Questions and answers on a nanobody against a DUF2141 domain-containing protein

The target, a DUF2141 domain-containing protein from a Flavobacteriaceae bacterium: MIRRVLPLIAFFTFSFSSYAQHTLRVEISGARDLIGEMSVAIYNQKDAFLDFKKVYKAKTQKVYNATNLLSFTNLEPGEYAIAVFHDANVNQKLDKNFLGIPKEALGFSIGKMKAFGPPTFEECKFVLDENKTIKIELSKW
The starting binder, a nanobody: DVQLVESGGGLVQPGGSLRLSCAASESISGILFMAWYRQGPGEQRELVAVILLFGRTIYADSVKGRFTISRDNAKNMVYLLMSNLRPEDTAVYYCNRLGGGPWGQGTQVTVSS

A model of the two together, with the target as the first chain:
């Protein structure tokens, strides 16, 4: 006499929520000269920081105003650091004026330029977990 | 991670000159800040010179006018020309990107009479 037992197989469907994508607005102040180009670079890795061949995302635009606004859309949640470069010479040669005044200015998310170089990735990083505006002030180096 | 090989160190008399070389295992052509550091006996590693991608340079006060940093992005090389060397310049010299690691083995510079 063979007892038939029907196995009940429960399939659990796991729904994976996709993370929302965010907009990062970068507000840049302190451009002294309304000429040249401003480059904004977003980094998400420590070992890539300040290597413009290893940026996560970047934008370059001409400088028209003392305050400049750039937006990056469709960013995943995570940790980021921002560096901004103002090259007032545009030709990328060592064109110093007669007085030797430097023409490049730098800015960072959170961190500040030091006497001997930039802040670290750790000093600049922030969490992007919602739409965010980051204010960056340029300084001469 | 970029591997760095420093060379050109040695024993030199006070007032002498040396040229240090740094070979990188990867392209440095996008790295904005390259630097030389040094570490003397029992001391912390200190920054000596910085060179930007476009050639602007910054030096520690202790080496201004005596040391010259340069880079050749096409060859993935960074150099430190040291002149008028003093006993206090005795250290292991390292190159790296600013804020970078890991470190190479360094190259020993010894200045003694």

What does the binder face? The site is built largely from target loops. One runs from Phe49 to Lys54, beside Asp47 and Ala48; another covers Ile101 to Lys103; a third spans Met113 to Thr120. Phe85 and Leu106 lie on strands, and Trp141 ends the chain. The surface mixes greasy and aromatic side chains with charged ones and exposed backbone. The nanobody meets it with its three binding loops, CDR1, CDR2 and CDR3, plus a little framework. Residues are numbered straight along each chain, not by an antibody scheme.

How far can the answers be trusted? Everything here, structures and outcomes alike, is computed by a model that judges the interface, not measured. Whether any design really binds is unknown. Each design is compared with the incumbent, the best one so far.

1. Is the interaction with the target likely to be reinforced by threonine in place of Leu52 and alanine in place of Tyr59? No, it is likely left as is, by prediction, and the incumbent stays. Both residues sit in CDR2. Leu52 packs against the target's Trp141, and the smaller threonine still does. Tyr59 only grazes the target's Phe116, as does alanine. The likely reason for the tie is that neither change removes a substantial contact.

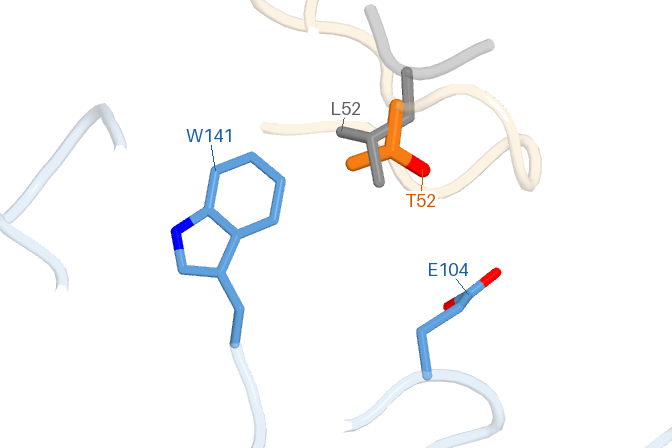
Threonine (orange) in place of the binder's Leu52 (gray), with the target's Glu104 and Trp141 in blue. Each close-up shows one of several predicted models, with close polar atoms joined by dashes; only those that persist from model to model count as bonds in the text.

2. How is the thermodynamic favourability of binding affected by tyrosine in place of Gly30 and phenylalanine in place of Arg97? It goes down, the model predicts, so the incumbent is kept. Gly30, in CDR1, pairs backbone to backbone with the target's Phe52. Arg97, in CDR3, uses its side chain to hydrogen bond to the backbone of the target's Asp47 and Phe49. The new design has no reliable modelled pose, so its contacts can't be read. Phenylalanine has no polar group to replace arginine's bonds, which may contribute, but the two changes can't be separated.

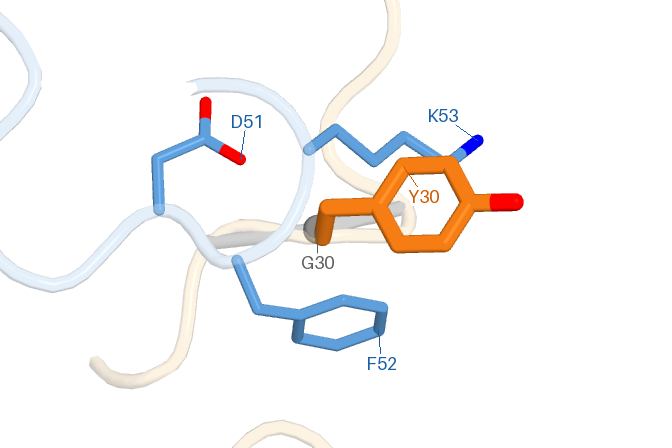
Tyrosine in place of the binder's Gly30, laid onto the earlier design's pose, near the target's Asp51, Phe52 and Lys53.

3. Could you possibly give me your verdict on asparagine in place of Gly30 and isoleucine in place of Leu52: a help, a hindrance, or neither for binding the target? A hindrance, by prediction; the incumbent remains. Before the changes, Gly30 makes its backbone pairing with the target's Phe52 and Leu52 packs on the target's Trp141. Afterwards the model can't place the binder with confidence. Isoleucine is as greasy as leucine, so lost greasiness is no explanation, and the contacts don't show which change matters.

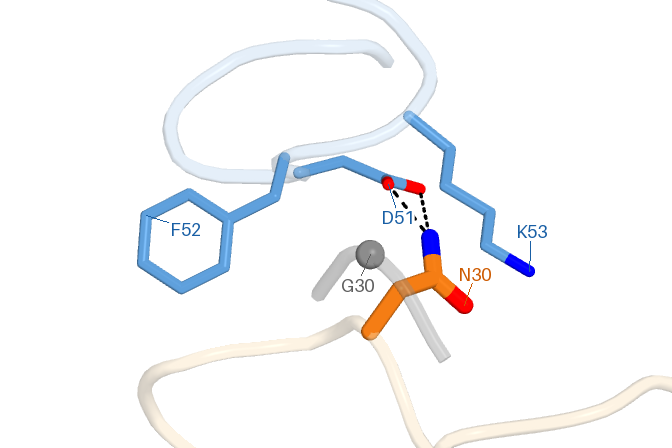
Asparagine in place of the binder's Gly30, near the target's Asp51, Phe52 and Lys53.

4. Is binding to the target preserved, improved, or reduced following arginine in place of Gly30 and tyrosine in place of Phe54? Reduced, and by a large margin, in the model's prediction. The incumbent is unchanged. Gly30 again gives up its place beside the target's Phe52, this time to a long, charged side chain. Phe54, in CDR2, has little to lose, since it only brushes the target's Leu94. With no dependable pose, one can only infer that arginine's bulk may be hard to fit at position 30.

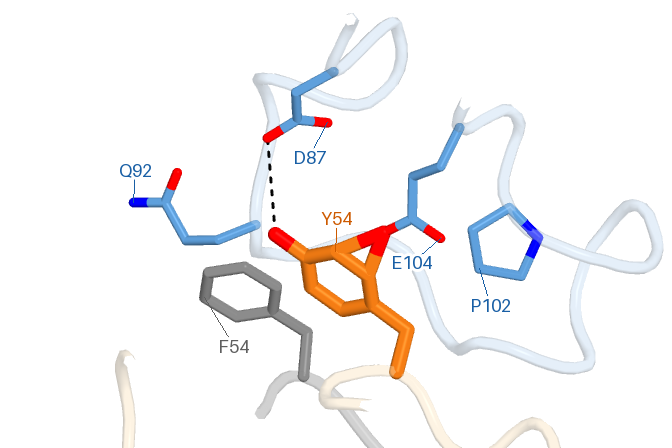
Tyrosine in place of the binder's Phe54, near the target's Asp87, Gln92, Pro102 and Glu104.

5. If you can, please tell me: with leucine in place of Arg56 and tyrosine in place of Leu98, does the binder become less sticky toward the target? No, it is predicted to be equally sticky, and the incumbent stays. In CDR2, Arg56 packs on the target's Trp141, and leucine does the same. In CDR3, Leu98 packs on the target's Pro118; tyrosine keeps that, reaches Gly117 and adds a side-chain hydrogen bond to Pro118's backbone. Elsewhere, the binder's Ser27 gains a hydrogen bond to the target's Lys53, and Leu32 now packs on Leu50. Why these extra contacts bring no predicted gain is not clear from the structure.

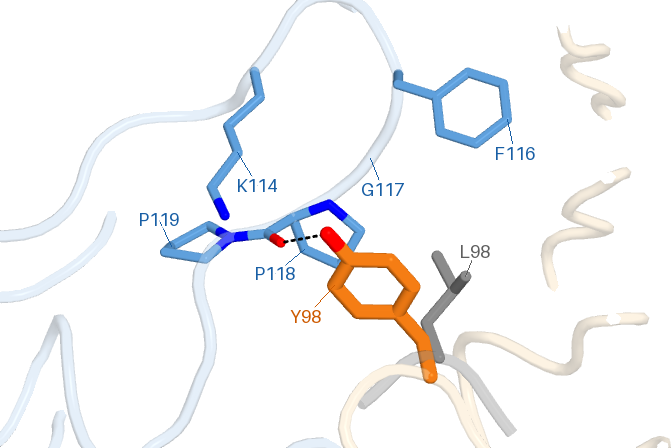
Tyrosine in place of the binder's Leu98, near the target's Lys114, Phe116, Gly117, Pro118 and Pro119.

6. Is the interaction with the target likely to be reinforced by phenylalanine in place of both Ser29 and Leu32? No, it is likely undermined, according to the prediction, and the incumbent holds. Both residues belong to CDR1. Ser29 hydrogen bonds to the target's Lys53, and Leu32 pairs backbone to backbone with the target's Leu50. Phenylalanine can't offer serine's side-chain hydroxyl, a plausible part of the loss. The model finds no trustworthy arrangement for the pair, so their separate effects stay unknown.

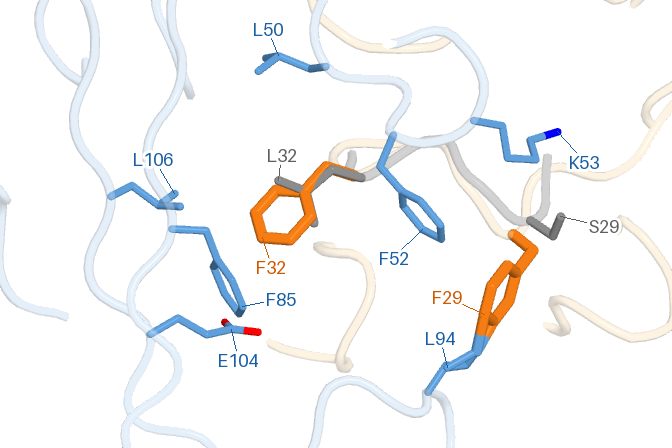
Phenylalanine in place of the binder's Ser29 and Leu32, near the target's Leu50, Phe52, Lys53, Phe85, Leu94, Glu104 and Leu106.

7. How is the thermodynamic favourability of binding affected by glutamine in place of Gly30 and tryptophan in place of Leu32? It goes down sharply, by prediction, leaving the incumbent in place. These CDR1 positions supply backbone pairings with the target's Phe52 and Leu50 respectively. Both changes add size, tryptophan especially, and the model no longer settles on a credible pose. Crowding is a reasonable inference, though which residue causes it can't be told.

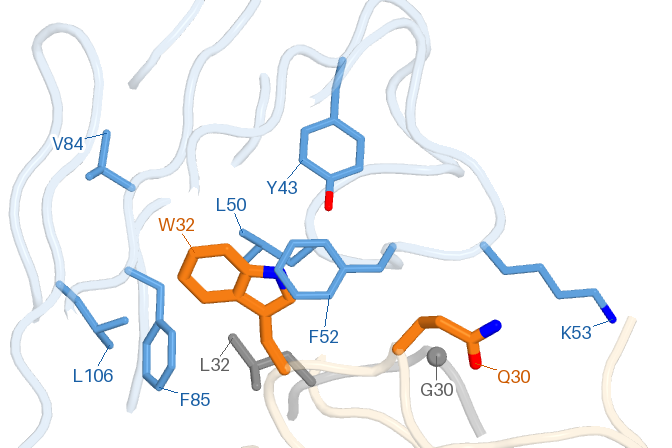
Glutamine in place of the binder's Gly30 and tryptophan in place of Leu32, near the target's Tyr43, Leu50, Phe52, Lys53, Val84, Phe85 and Leu106.

8. Could you possibly give me your verdict on alanine in place of Ile31 and methionine in place of Ile58: a help, a hindrance, or neither for binding the target? Neither, really, as far as the model predicts; the incumbent stays. In CDR1, Ile31 packs on the target's Asp51, while the shorter alanine only skims Leu50 and Asp51. In CDR2, methionine keeps Ile58's packing on the target's Phe116 and Trp141. That retained greasy contact may help explain the tie.

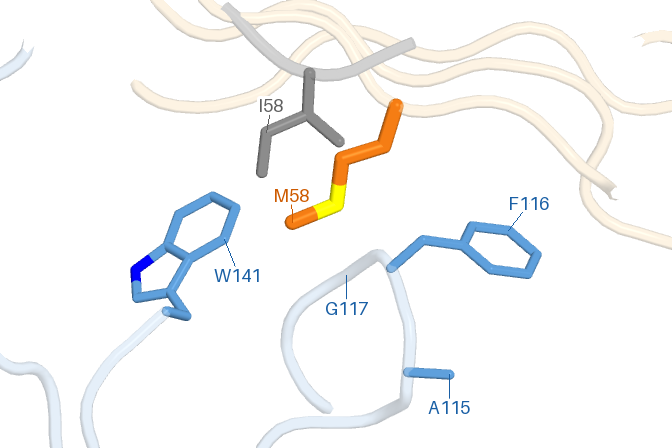
Methionine in place of the binder's Ile58, near the target's Ala115, Phe116, Gly117 and Trp141.

9. Is binding to the target preserved, improved, or reduced following tyrosine in place of Leu52 and lysine in place of Arg56? Improved, the model predicts, and this design becomes the incumbent. Both CDR2 residues pack on the target's Trp141 beforehand. Tyrosine keeps that contact and adds Glu104; lysine keeps it too and adds a side-chain hydrogen bond to Trp141's backbone. The binder's Leu32 also gains packing on the target's Leu50. An aromatic ring and a flexible charged chain both seem to suit the surroundings of Trp141, but the credit is shared.

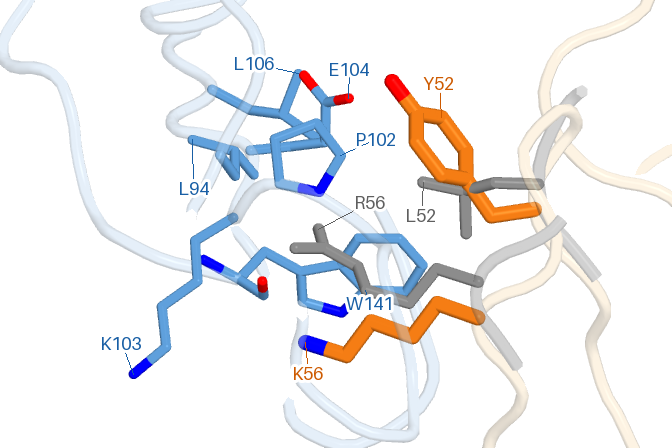
Tyrosine in place of the binder's Leu52 and lysine in place of Arg56, near the target's Leu94, Pro102, Lys103, Glu104, Leu106 and Trp141.

10. If you can, please tell me: with isoleucine in place of Leu32 and tryptophan in place of Leu53, does the binder become less sticky toward the target? Yes, less sticky, by prediction, so the incumbent is retained. Isoleucine, in CDR1, keeps the backbone pairing and packing with the target's Leu50, and even touches Phe52 and Phe85. Tryptophan, in CDR2, still packs on the target's Phe52, as Leu53 does. The listed contacts therefore don't explain the loss.

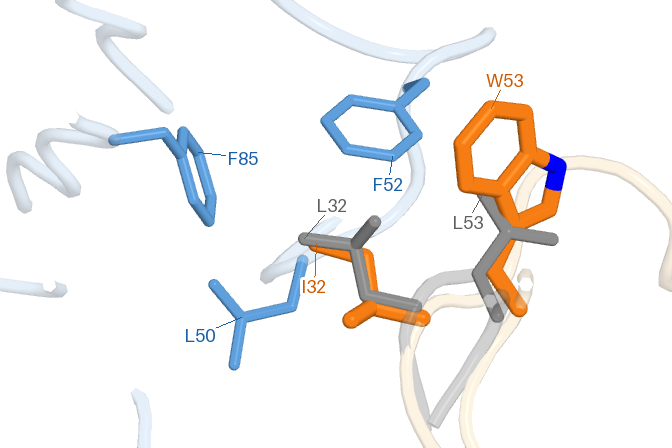
Isoleucine in place of the binder's Leu32 and tryptophan in place of Leu53, near the target's Leu50, Phe52 and Phe85.

11. Is the interaction with the target likely to be reinforced by glutamine in place of Lys56 and histidine in place of Arg97? No, it is likely undermined, in the model's prediction, and the incumbent stands. Lys56 packs on the target's Trp141 and bonds to its backbone; glutamine hardly reaches it. Arg97 bonds to the backbone of the target's Asp47 and Phe49, while histidine merely packs on Asp47. The shorter side chains probably reach less well, and polar contacts vanish at both positions.

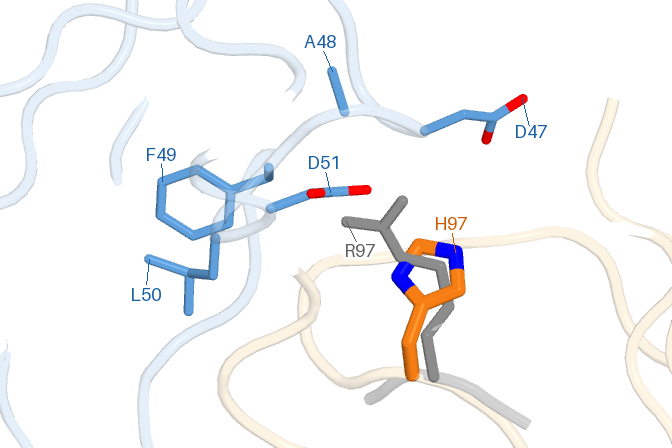
Histidine in place of the binder's Arg97, near the target's Asp47, Ala48, Phe49, Leu50 and Asp51.

12. How is the thermodynamic favourability of binding affected by serine in place of Tyr52 and lysine in place of Arg97? It goes down, by prediction, and the incumbent is untouched. Serine still packs on the target's Trp141 but loses Glu104, which the binder's Phe54 now touches instead. Lysine keeps its bond to the backbone of the target's Asp47 but not to Phe49. The binder's Asp1 also moves away from the like-charged Asp47, a relief that evidently doesn't compensate. Keeping the positive charge at 97 may not be enough without arginine's fuller bonding, though the loss of tyrosine's ring could matter as much.

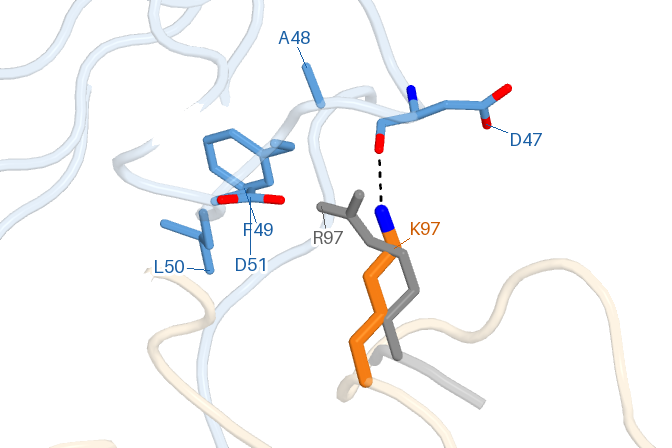
Lysine in place of the binder's Arg97, near the target's Asp47, Ala48, Phe49, Leu50 and Asp51.

13. Could you possibly give me your verdict on serine in place of Gly30 and proline in place of Phe54: a help, a hindrance, or neither for binding the target? A help, the model predicts, and this design takes over as the incumbent. Serine preserves the backbone pairing with the target's Phe52, hydrogen bonds to Asp51, and packs on Phe52 and Lys53. Phe54 has no steady contact, whereas proline packs on the target's Pro102. Tyr52 also reaches the target's Leu106, while Ser29 loses its bond to Lys53. Serine is small and polar, which may be why it fits here, but proline could share the benefit.

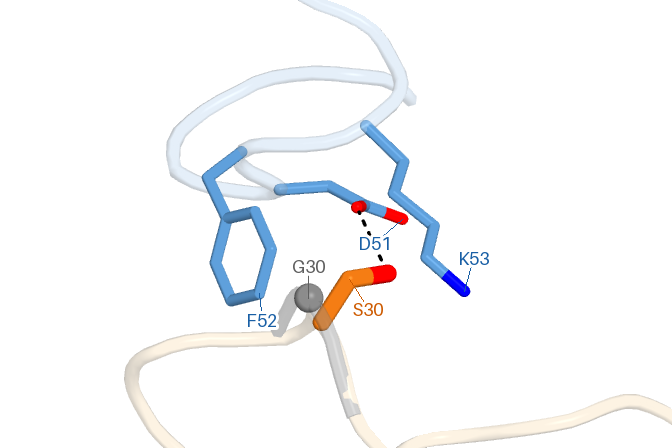
Serine in place of the binder's Gly30, near the target's Asp51, Phe52 and Lys53.

14. Is binding to the target preserved, improved, or reduced following glutamine in place of Glu26 and glycine in place of Ile31? Reduced, and heavily, by prediction; the incumbent remains. Both lie in CDR1. Glu26 only lightly touches the target's Lys54, and glutamine removes its negative charge. Ile31 packs on the target's Asp51, and glycine has no side chain to do so. No believable pose emerges, so the loss can't be divided between them.

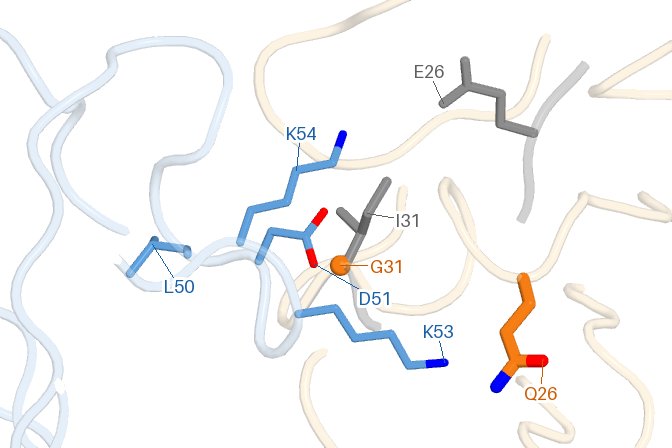
Glutamine in place of the binder's Glu26 and glycine in place of Ile31, near the target's Leu50, Asp51, Lys53 and Lys54.

15. If you can, please tell me: with lysine in place of Ile58 and proline in place of Gly99, does the binder become less sticky toward the target? No, it becomes stickier, by prediction, and this design is the new incumbent. In CDR2, Ile58 packs on the target's Phe116 and Trp141; lysine gives up Phe116, keeps Trp141 and hydrogen bonds to Ala115's backbone. In CDR3, Gly99 barely meets the target's Lys46 and Thr120, while proline packs on Phe49, Leu50 and Thr120. The binder's Phe33 also gains Met113, and Val50 packs on Trp141. Proline's added greasy surface plausibly helps, alongside lysine's new bond; neither is tested alone.

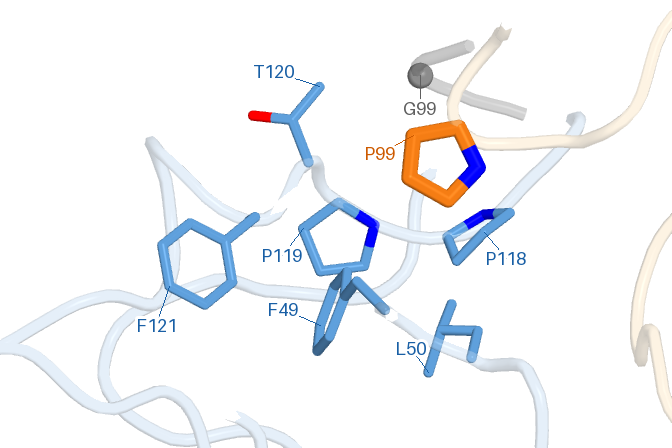
Proline in place of the binder's Gly99, near the target's Phe49, Leu50, Pro118, Pro119, Thr120 and Phe121.

16. Is the interaction with the target likely to be reinforced by tyrosine in place of Pro54 and phenylalanine in place of Tyr59? No, it is likely left as is, the model predicts, and the incumbent keeps its place. Pro54 packs on the target's Ile101 and Lys103; tyrosine only glances off Phe85 and Glu104. At position 59, phenylalanine touches the target's Phe116 as lightly as tyrosine does. Proline's packing may therefore carry little weight here.

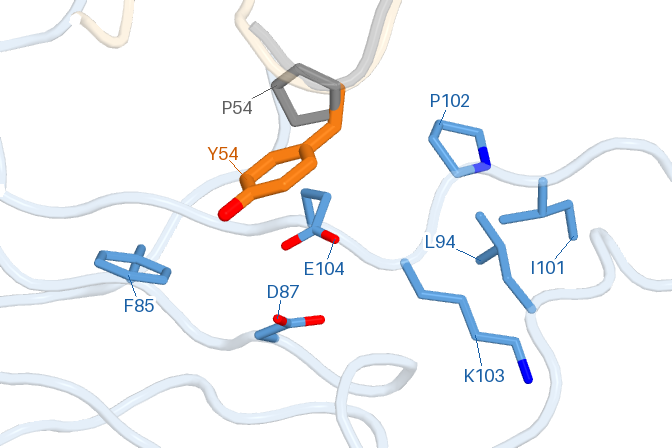
Tyrosine in place of the binder's Pro54, near the target's Phe85, Asp87, Leu94, Ile101, Pro102, Lys103 and Glu104.

Which design finishes best? It is the one carrying Ser30, Tyr52, Pro54, Lys56, Lys58 and Pro99, predicted to be far better than the start, with a confidently modelled interface.

The final binder: DVQLVESGGGLVQPGGSLRLSCAASESISSILFMAWYRQGPGEQRELVAVIYLPGKTKYADSVKGRFTISRDNAKNMVYLLMSNLRPEDTAVYYCNRLPGGPWGQGTQVTVSS

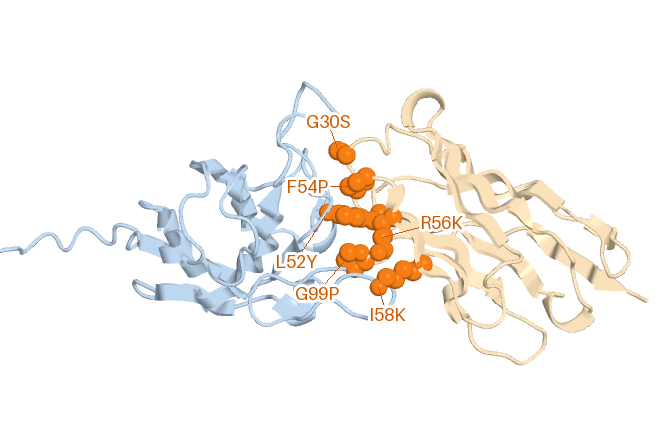
The whole final complex, with the target pale blue, the binder pale orange, and the side chains that differ from the start as orange spheres.

What does this target want from a binder? Around Trp141, the predictions favor tyrosine at 52 and lysine at 56 and 58: side chains that pack on the tryptophan while, in the final model, also bonding to nearby backbone. Position 52 tolerates threonine in one pairing, and 56 tolerates leucine in another, so packing alone can suffice to hold even.

Along the target's Leu50 to Lys53 stretch, they favor a small residue at 30. Serine appears in an improved design, while tyrosine, asparagine, arginine and glutamine all appear in losing ones, though always with a second change. Leucine at 32 is best left alone: phenylalanine, tryptophan and isoleucine all accompany losses. At 31, alanine is tolerated in one pairing, but glycine together with the loss of Glu26's charge is best avoided.

In CDR3, arginine at 97 looks worth keeping, because phenylalanine, histidine and lysine each come with a predicted loss and none is shown to retain both backbone bonds. Proline at 99 is favored as a greasy contact with Phe49 and Leu50. Phe33, Leu47 and Val50 supply further greasy packing around Phe116, Pro118 and Trp141, but no change tests them. Positions 54 and 59 seem more forgiving. Since every design carries two changes, these lessons are leads to test one at a time, not settled rules.